# Side-chain replacements in a minibinder against a phosphotyrosine phosphatase domain

The surface covered by this binder was made mostly of loops, with a short helical stretch at one side, and it mixed exposed nonpolar side chains with polar and acidic ones. It belongs to a phosphotyrosine protein phosphatase I domain-containing protein from Acidobacteriota. The binder was a helical miniprotein of 80 residues. All structures and outcomes described here were computed, and no binding was measured in the laboratory.

Target sequence: MRRKAPKKTKVLFVCIGNSCRSPMAEALARHLAADVIEASSAGTAALGMIAKLTAAALAERGVRIDGQYSKQLQAQDCAAADLIINMTGMPGKTLFDADQMKVEDWDVEDPYGSDLEVYQRIRDDIEERVGKLAKRLRQNHPAPREAE

Starting binder sequence: QGISKIDAFRLFMKLYREPGLRKEIKKKLPDEKFDISKFLEEVLKKYSPYLSKEEQKLLKKFIKHMAKNPKDYRDFFKKQ

This is the structural model for those sequences.
């Protein structure tokens, strides 16, 4: 009889446009932390596209975004999430119903009007934060991974 | 009918992305006496003939929310 797979934390990464910060976080979490994070992302005012520089900065780390696209945040996305990572620049308690939702604020730079160097800096910042989040979740959720 | 804070924020950002509105807010923002919510009430009146009834209700709720959280929204606009 196979052991049950460990329960993953459903993490919803949110920025404004869902074109840089939150799709990076989604992709990096999927790449680095698929064992403990079920990642998704959305925008509070989605732009409808992921920026070319987002994909370029991730590709430098071998991280793919195939199948990802800019998505408008819906109420059901918030309800389904175990944890919301808020990168909008608005405090989560002001933007979300903090009494009923688990929201963490990440003060990540907004790449608006910027070149690749800024996107790389944002990628490195998010990668570090995803790594710390994953470490925290693994400690709280230590599940054995059994080989086949 | 639950018009959420997120839906209100979404509609506002669609308008804010217009170059004229963004530029005007950025220009006035350093003045500590500038009341962003009052300014946006004036904008809503100007644009109301071009907005649906539901859009007007959404923007009014957003402006009311902003008036209740003036520092948070002022800090937000500084970053934008």
């Amino acid at each position: 009889m196979r052991r049950k797979a460990p329960k993953k934390t459903k993490v919803l990464f949110v920025c404004i446009g869902n074109s840089c910060r939150s799709p990076m976080a989604e992709a990096l979490a999927r790449h680095l932390a698929a064992d403990v994070i079920e990642a998704s992302s959305a925008g509070t005012a989605a732009l409808g596209m992921i920026a070319k520089l987002t994909a370029a900065a991730l590709a430098e780390r071998g991280v793919r975004i195939d199948g990802q696209y800019s998505k408008q945040l819906q109420a059901q996305d918030c309800a389904a999430a175990d944890l919301i990572i808020n990168m909008t620049g608005m405090p989560g308690k002001t933007l979300f119903d903090a009494d009923q939702m688990k929201v963490e604020d990440w003060d990540v730079e907004d790449p608006y009007g910027s070149d690749l160097e800024v996107y790389q800096r944002i990628r490195d910042d998010i990668e570090e934060r995803v790594g710390k989040l994953a470490k925290r979740l693994r400690q709280n959720h230590p599940a054995p991974r059994e080989a086949e | 009918q639950g018009i959420s804070k997120i839906d209100a924020f979404r509609l506002f950002m669609k308008l804010y992305r217009e170059p004229g509105l963004r530029k005007e807010i950025k220009k006035k923002l350093p003045d500590e006496k500038f009341d962003i919510s009052k300014f946006l009430e004036e904008v809503l009146k100007k644009y109301s003939p071009y907005l649906s009834k539901e859009e007007q209700k959404l923007l009014k709720k957003f402006i009311k929310h902003m008036a209740k959280n003036p520092k948070d929204y002022r800090d937000f606009f500084k970053k934008q």

In the starting model, binder helix 1 lay across the target's Ile16, Thr44, Ala45, Leu47, Gln72, Leu73, Leu95 and Phe96. Binder helix 5 covered the target's Gly89, Met90 and Pro91 and reached Asp107, while the end of helix 4 and the following loop met the target's Thr94. Each variant was made from the running best, initially the starting design, and compared with it.

## The edges of the interface

The first variant carried H65L in binder helix 4, where His65 rested against the target's Thr94 and formed a hydrogen bond with its backbone. The replacement was predicted to be beneficial, and the variant became the running best. Leu65 made no lasting contact with the target, and the binder's Arg22 also lost touch with the target's Tyr112. Lost contacts do not explain a gain, although leucine's preference for helices may have helped the binder's own fold.

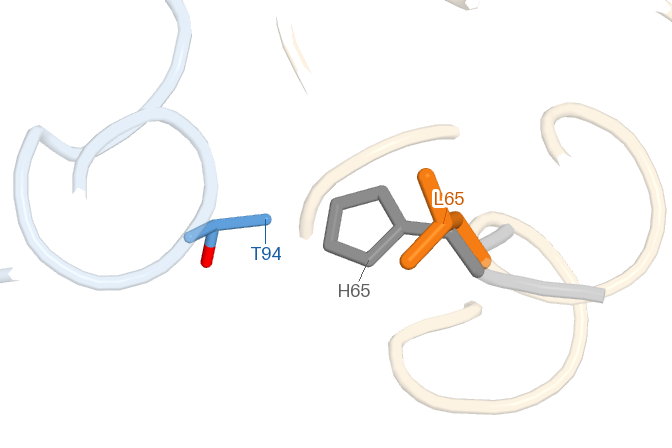
H65L beside the target's Thr94, with the old side chain in gray, the new one in orange and target residues in blue. In every panel, a dashed line is a polar contact in that particular model; the description keeps to bonds found in a majority of the models.

Next came K5E/K79R. The binder's Lys5, in helix 1, grazed the target from Lys93 to Phe96, and Lys79, in helix 5, formed a salt bridge with the target's Asp107. This variant came out far behind in the prediction and was dropped. It could not be placed on the target with confidence, so there were no reliable contacts to read. Reversing a charge was chemically more drastic than exchanging lysine for arginine, but the pair alone could not show which was responsible.

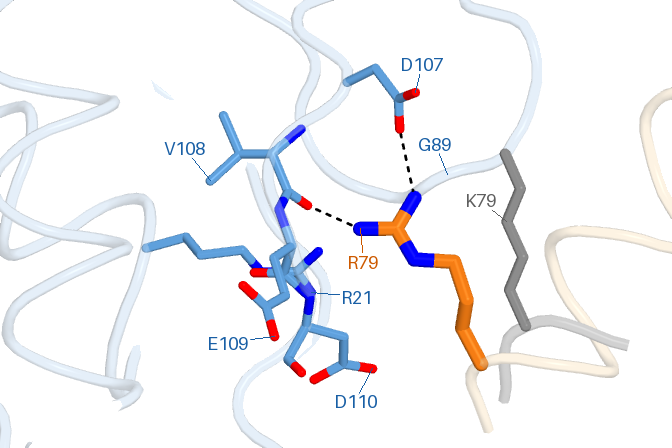
K79R with nearby target residues, including Arg21, Asp107, Glu109 and Asp110.

I3M/S37K/L51M changed three scattered binder positions. Ile3, in the loop before helix 1, touched the target's Gln74 and Ala75, whereas Ser37 in helix 3 and Leu51 in a loop had no regular partner on the target. The combination was superior by the score, and all three replacements were carried forward. Met3 kept the old contacts and also reached the target's Leu73, while Lys37 and Met51 stayed clear of the interface. The longer, flexible methionine may have filled this edge better, though its contribution was not isolated.

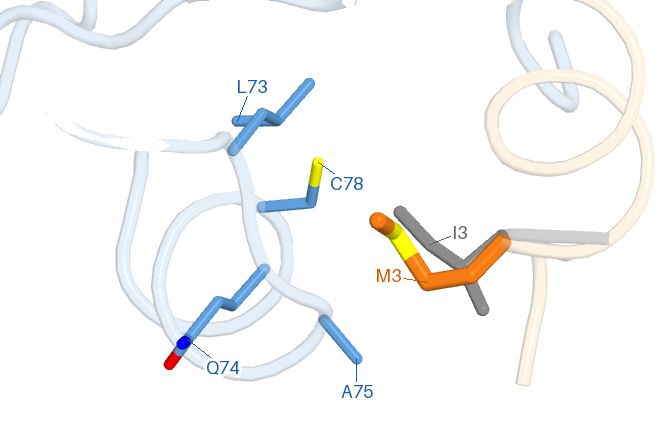
I3M near the target's Leu73, Gln74, Ala75 and Cys78.

K5E was then made alone, at a point when the binder's Lys5 leaned on the target's Leu95. By the score it was far inferior, and it was discarded. Glu5 still touched Leu95 but put a negative charge near the target's Asp97. Elsewhere, the binder's Phe9 gained contact with the target's Met90, while the target's Thr94 lost both its contact with the binder's Asn69 and its hydrogen bond to the binder's Asp72. Repulsion from Asp97 plausibly disturbed this side of the interface. K5E could therefore have accounted for the earlier pair's result, leaving the effect of K79R unknown.

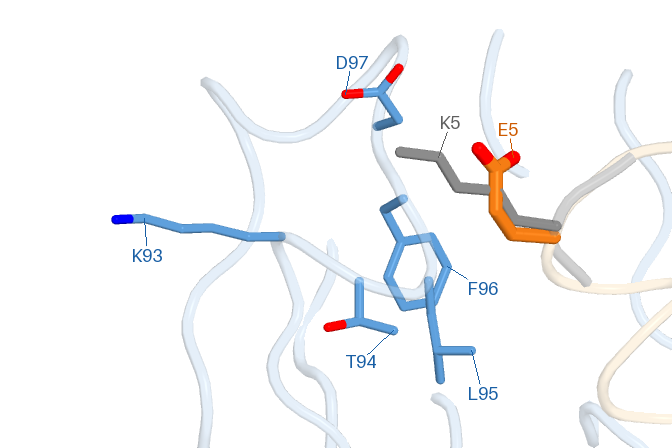
K5E beside the target segment from Lys93 to Asp97.

## Helices 1 and 5 and the binder's outer positions

L11V shortened a side chain in binder helix 1 that had no persistent contact with the target. The variant came out ahead in the prediction and became the running best. Val11 did not engage the target either, and the neighbouring Arg10 lost a hydrogen bond it had been making to the target's Gln72. The contacts offered no explanation for the gain, which may have arisen from packing within the binder.

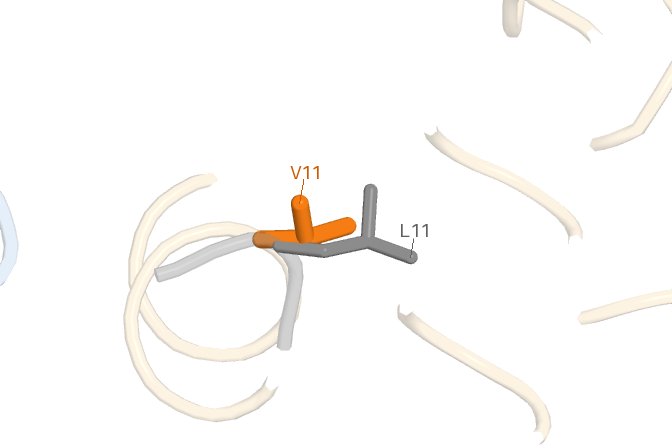
L11V, with no target residue close enough to be drawn.

In binder helix 5, Y73V removed an aromatic ring that lay against the target's Met90 and Thr94. The prediction was essentially neutral, so the running best kept its tyrosine. Val73 only brushed Met90, but the binder's Lys5 gained a hydrogen bond to the backbone of the target's Thr94, and the binder's Leu65 came into contact with the same residue. Either these adjustments compensated, or the ring had contributed little.

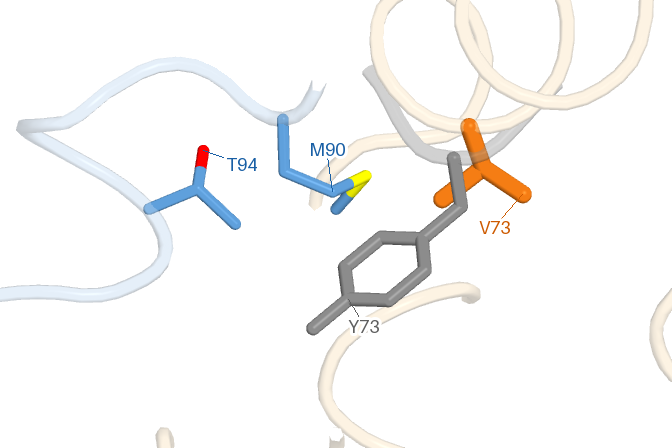
Y73V next to the target's Met90 and Thr94.

P19K/K38A altered the binder's Pro19, at the end of helix 1, and Lys38, in helix 3, neither of which touched the target consistently. Together they were predicted to be beneficial, and both were retained. The new side chains also stayed off the target, so the interface did not account for the result. Lysine restores the backbone NH that proline lacks, and alanine favors helices, so either might have steadied the binder.

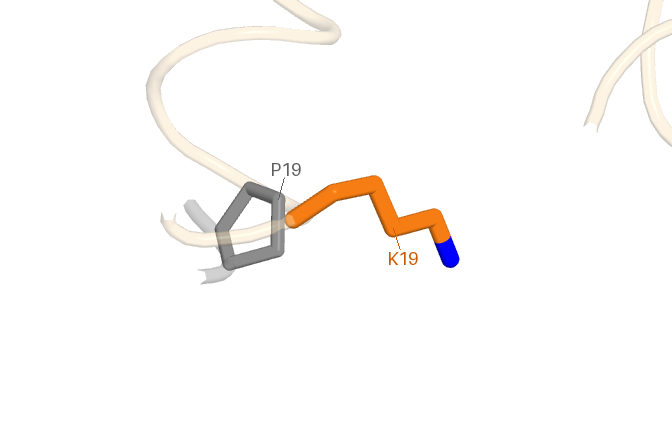
P19K, with no target residue near enough to appear.

K5Q/F76L involved both main binding helices. The binder's Lys5 touched the target's Leu95, and its Phe76 sat against the target's Ile16, Gly89 and Met90. The variant fell far behind in the prediction and was set aside. Gln5 still met Leu95, and Leu76 kept Gly89 and Met90 but no longer reached Ile16. As with K5E, the binder's Asn69 lost its contact with the target's Thr94, and Asp72 lost its hydrogen bond there.

Glutamine is uncharged, so this recurrence hinted that losing the lysine mattered in itself, beyond any repulsion. The smaller side chain at position 76 was an equally plausible cause, and the two effects could not be separated.

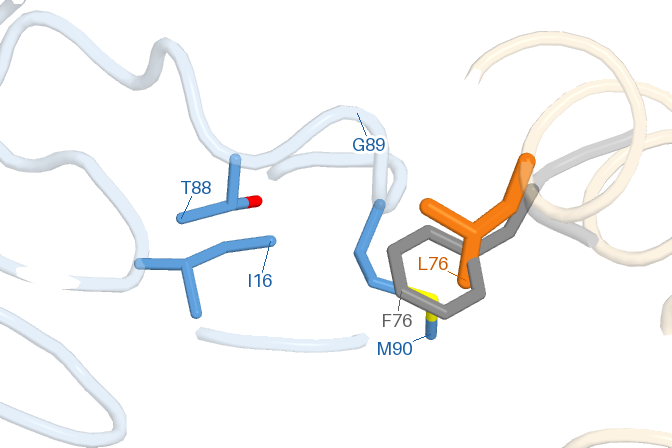
F76L among the target's Ile16, Thr88, Gly89 and Met90.

## The arginines of helix 1 and the loop around the target's Ala45

R10D replaced the binder's Arg10, which stretched along the target's Ala45 and Gln72. It proved inferior by the score and was not kept. Asp10 touched Ala45 but fell short of Gln72, and a new salt bridge between the binder's Lys5 and the target's Asp97 did not make up the difference. Aspartate is short, opposite in charge to arginine and a poor helix former, and any of these properties could have contributed.

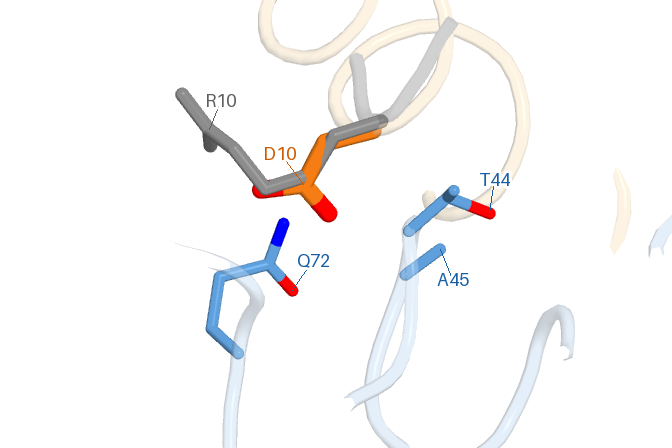
R10D facing the target's Thr44, Ala45 and Gln72.

The next variant was R17A/N69T. The binder's Arg17 formed a hydrogen bond with the backbone of the target's Ala45 and lay against Ala45 and Leu47, while the binder's Asn69 touched the target's Thr94. The pair was predicted to be deleterious, leaving the running best unchanged. Ala17 was out of steady contact, and Thr69 only skimmed Thr94. The binder's Met13 also lost the target's Ala45, although Arg10 picked up the target's Thr44. Losing the arginine's hold on this loop was a likely cause, but N69T may have shared in it.

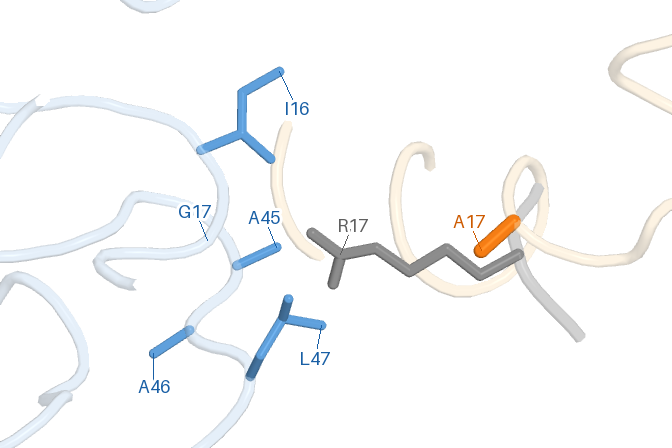
R17A near the target's Ile16, Gly17, Ala45, Ala46 and Leu47.

R10F offered an aromatic ring in place of the binder's Arg10, which still contacted the target's Ala45 and Gln72. This variant came out behind in the prediction and was rejected. Phe10 touched the same target residues, so lost contact was not the explanation. Taken with R10D, the result suggested that the site suited a long, flexible side chain with a positive, hydrogen-bonding tip, which neither replacement supplied.

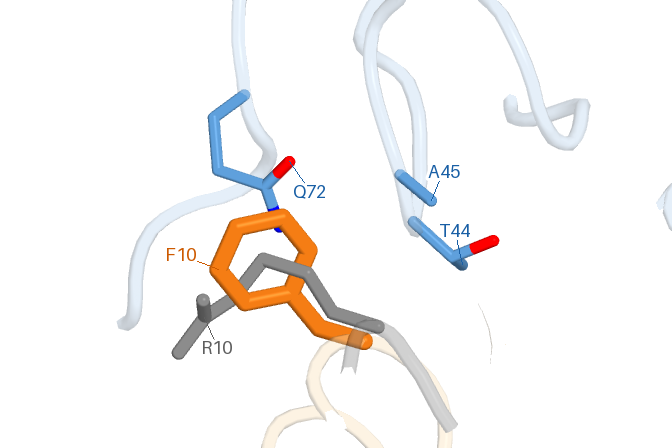
R10F with the target's Thr44, Ala45 and Gln72.

R17E/Y73W reversed the charge of the binder's Arg17, the partner of the target's Ala45 and Leu47, and enlarged the binder's Tyr73, which touched the target's Met90 and Thr94. The combination was predicted to be strongly deleterious and was not carried forward. Glu17 held no stable contact, and Trp73 made only glancing contact with Met90. Glutamate cannot donate a hydrogen bond to a backbone carbonyl as arginine can, so the outcome was consistent with a need for Arg17. However, the tolerance of valine at position 73 did not rule out a penalty from bulky tryptophan.

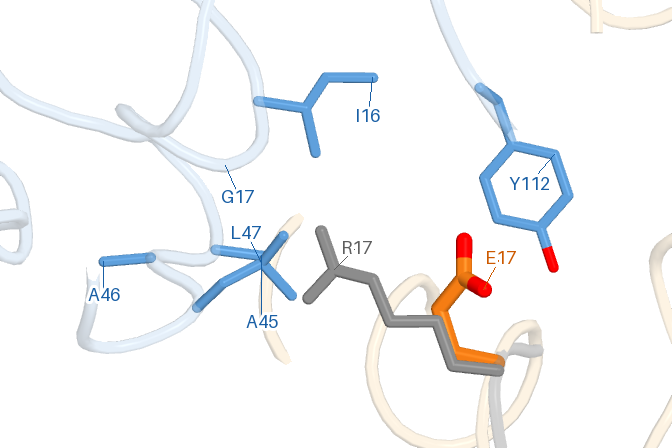
R17E with nearby target residues, including Ala45, Ala46, Leu47 and Tyr112.

## The nonpolar patch around the target's Ile16 and Met90

F9M changed a central residue of binder helix 1, where Phe9 contacted the target's Ile16, Thr44, Met90 and Leu95. The variant was superior by the score and took over as the running best. Met9 kept Thr44, Met90 and Leu95 but gave up Ile16, and the binder's Tyr73 lost contact with the target's Thr94. A flexible nonpolar chain may have fitted this space more comfortably than a rigid ring, even while touching less of the target.

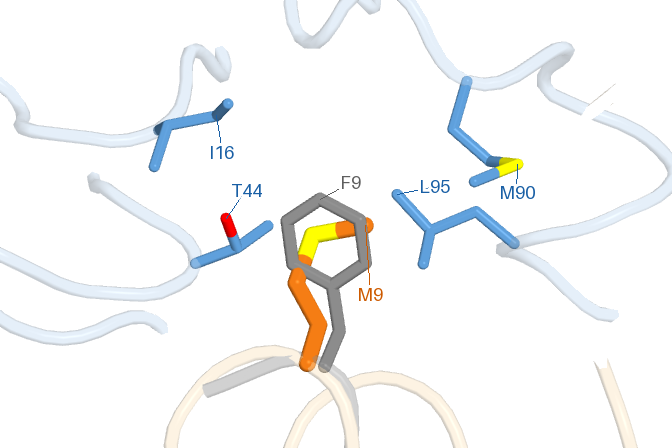
F9M surrounded by the target's Ile16, Thr44, Met90 and Leu95.

One helical turn along, M13Y put a ring in place of the binder's Met13, which rested on the target's Ile16 and Ala45. The prediction placed this variant behind, and the methionine stayed. Tyr13 had the same partners, so the contacts did not reveal the cause. Its bulk or its polar hydroxyl may have been awkward against these nonpolar residues.

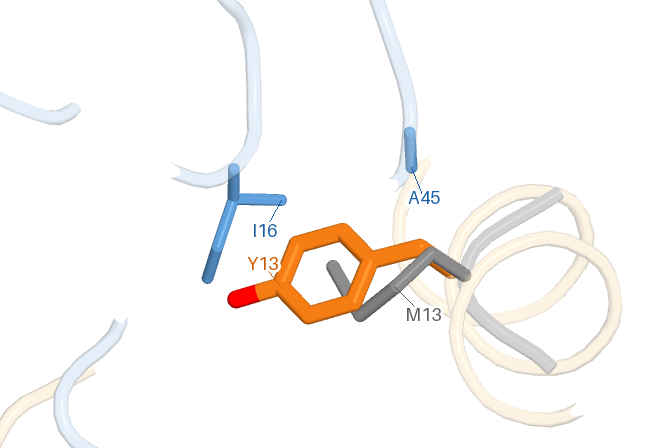
M13Y against the target's Ile16 and Ala45.

I6G/M9L/F76E altered three nonpolar binder residues at once. Ile6 touched the target's Thr44, Leu73, Leu95 and Phe96; Met9 touched its Thr44, Met90 and Leu95; and Phe76 touched its Ile16, Gly89 and Met90. The variant was far inferior by the score and was abandoned. No trustworthy binding arrangement emerged. Glycine removed a side chain and probably weakened the helix, and glutamate brought charge to a nonpolar patch, but the individual effects, including that of the milder M9L, were unresolved.

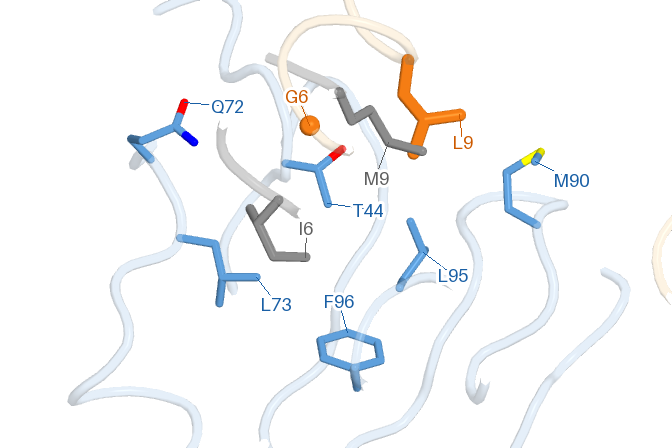
I6G and M9L near the target's Thr44, Gln72, Leu73, Met90, Leu95 and Phe96.

F76E was also made by itself, removing the binder ring that covered the target's Ile16, Gly89 and Met90. It came out far behind in the prediction, and Phe76 was retained. The binder adopted a different pose, with Glu76 against the target's Lys93. The original patch probably could not accommodate a carboxylate, and this replacement alone could have explained the triple variant's result. Together with the variant containing F76L, it pointed to a preference for a large nonpolar side chain here.

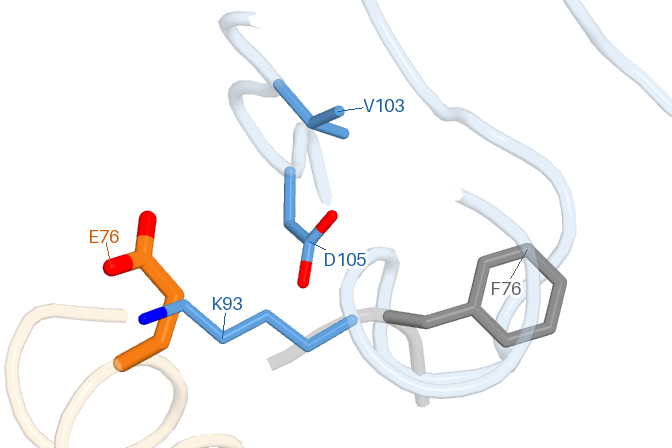
F76E near the target's Lys93, Val103 and Asp105, with the old binder laid onto the new pose.

## The resulting interface

The best design overall was the variant that added F9M, which carried I3M/F9M/L11V/P19K/S37K/K38A/L51M/H65L relative to the start. It came out far ahead of the starting design in the prediction, and its interface was modelled with confidence.

Final binder sequence: QGMSKIDAMRVFMKLYREKGLRKEIKKKLPDEKFDIKAFLEEVLKKYSPYMSKEEQKLLKKFIKLMAKNPKDYRDFFKKQ

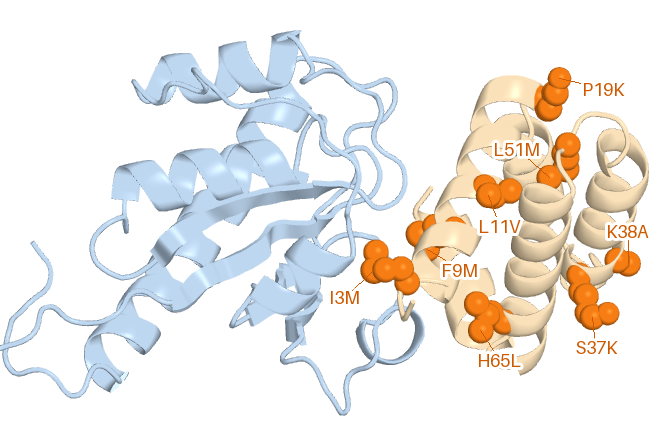
The whole final complex, with the target in pale blue, the binder in pale orange and side chains that differ from the start as orange spheres.

The predictions favored a nonpolar centre on the binder. Phe76 covered the target's Ile16, Gly89 and Met90, and methionine was preferred to phenylalanine at binder position 9 and to tyrosine at position 13. The binder's Ile6 filled the space by the target's Leu73, Leu95 and Phe96, and Met3 extended the contact along that edge, though neither position was tested alone. Binder position 73 accepted valine in place of tyrosine. Several retained replacements lay outside the interface, suggesting that the binder's own fold also mattered.

Around the centre, the predictions favored long, positively charged binder side chains: Lys5 near the target's Leu95 and Asp97, Arg10 along its Ala45 and Gln72, and probably Arg17 at the backbone of Ala45. The final model also kept the hydrogen bond from the binder's Asp72 to the target's Thr94 and the salt bridge from the binder's Lys79 to the target's Asp107, although their separate worth was not established. The changes to avoid, by these predictions, were acidic side chains at binder positions 5, 10, 76 and probably 17, and aromatic rings at positions 9, 10 and 13.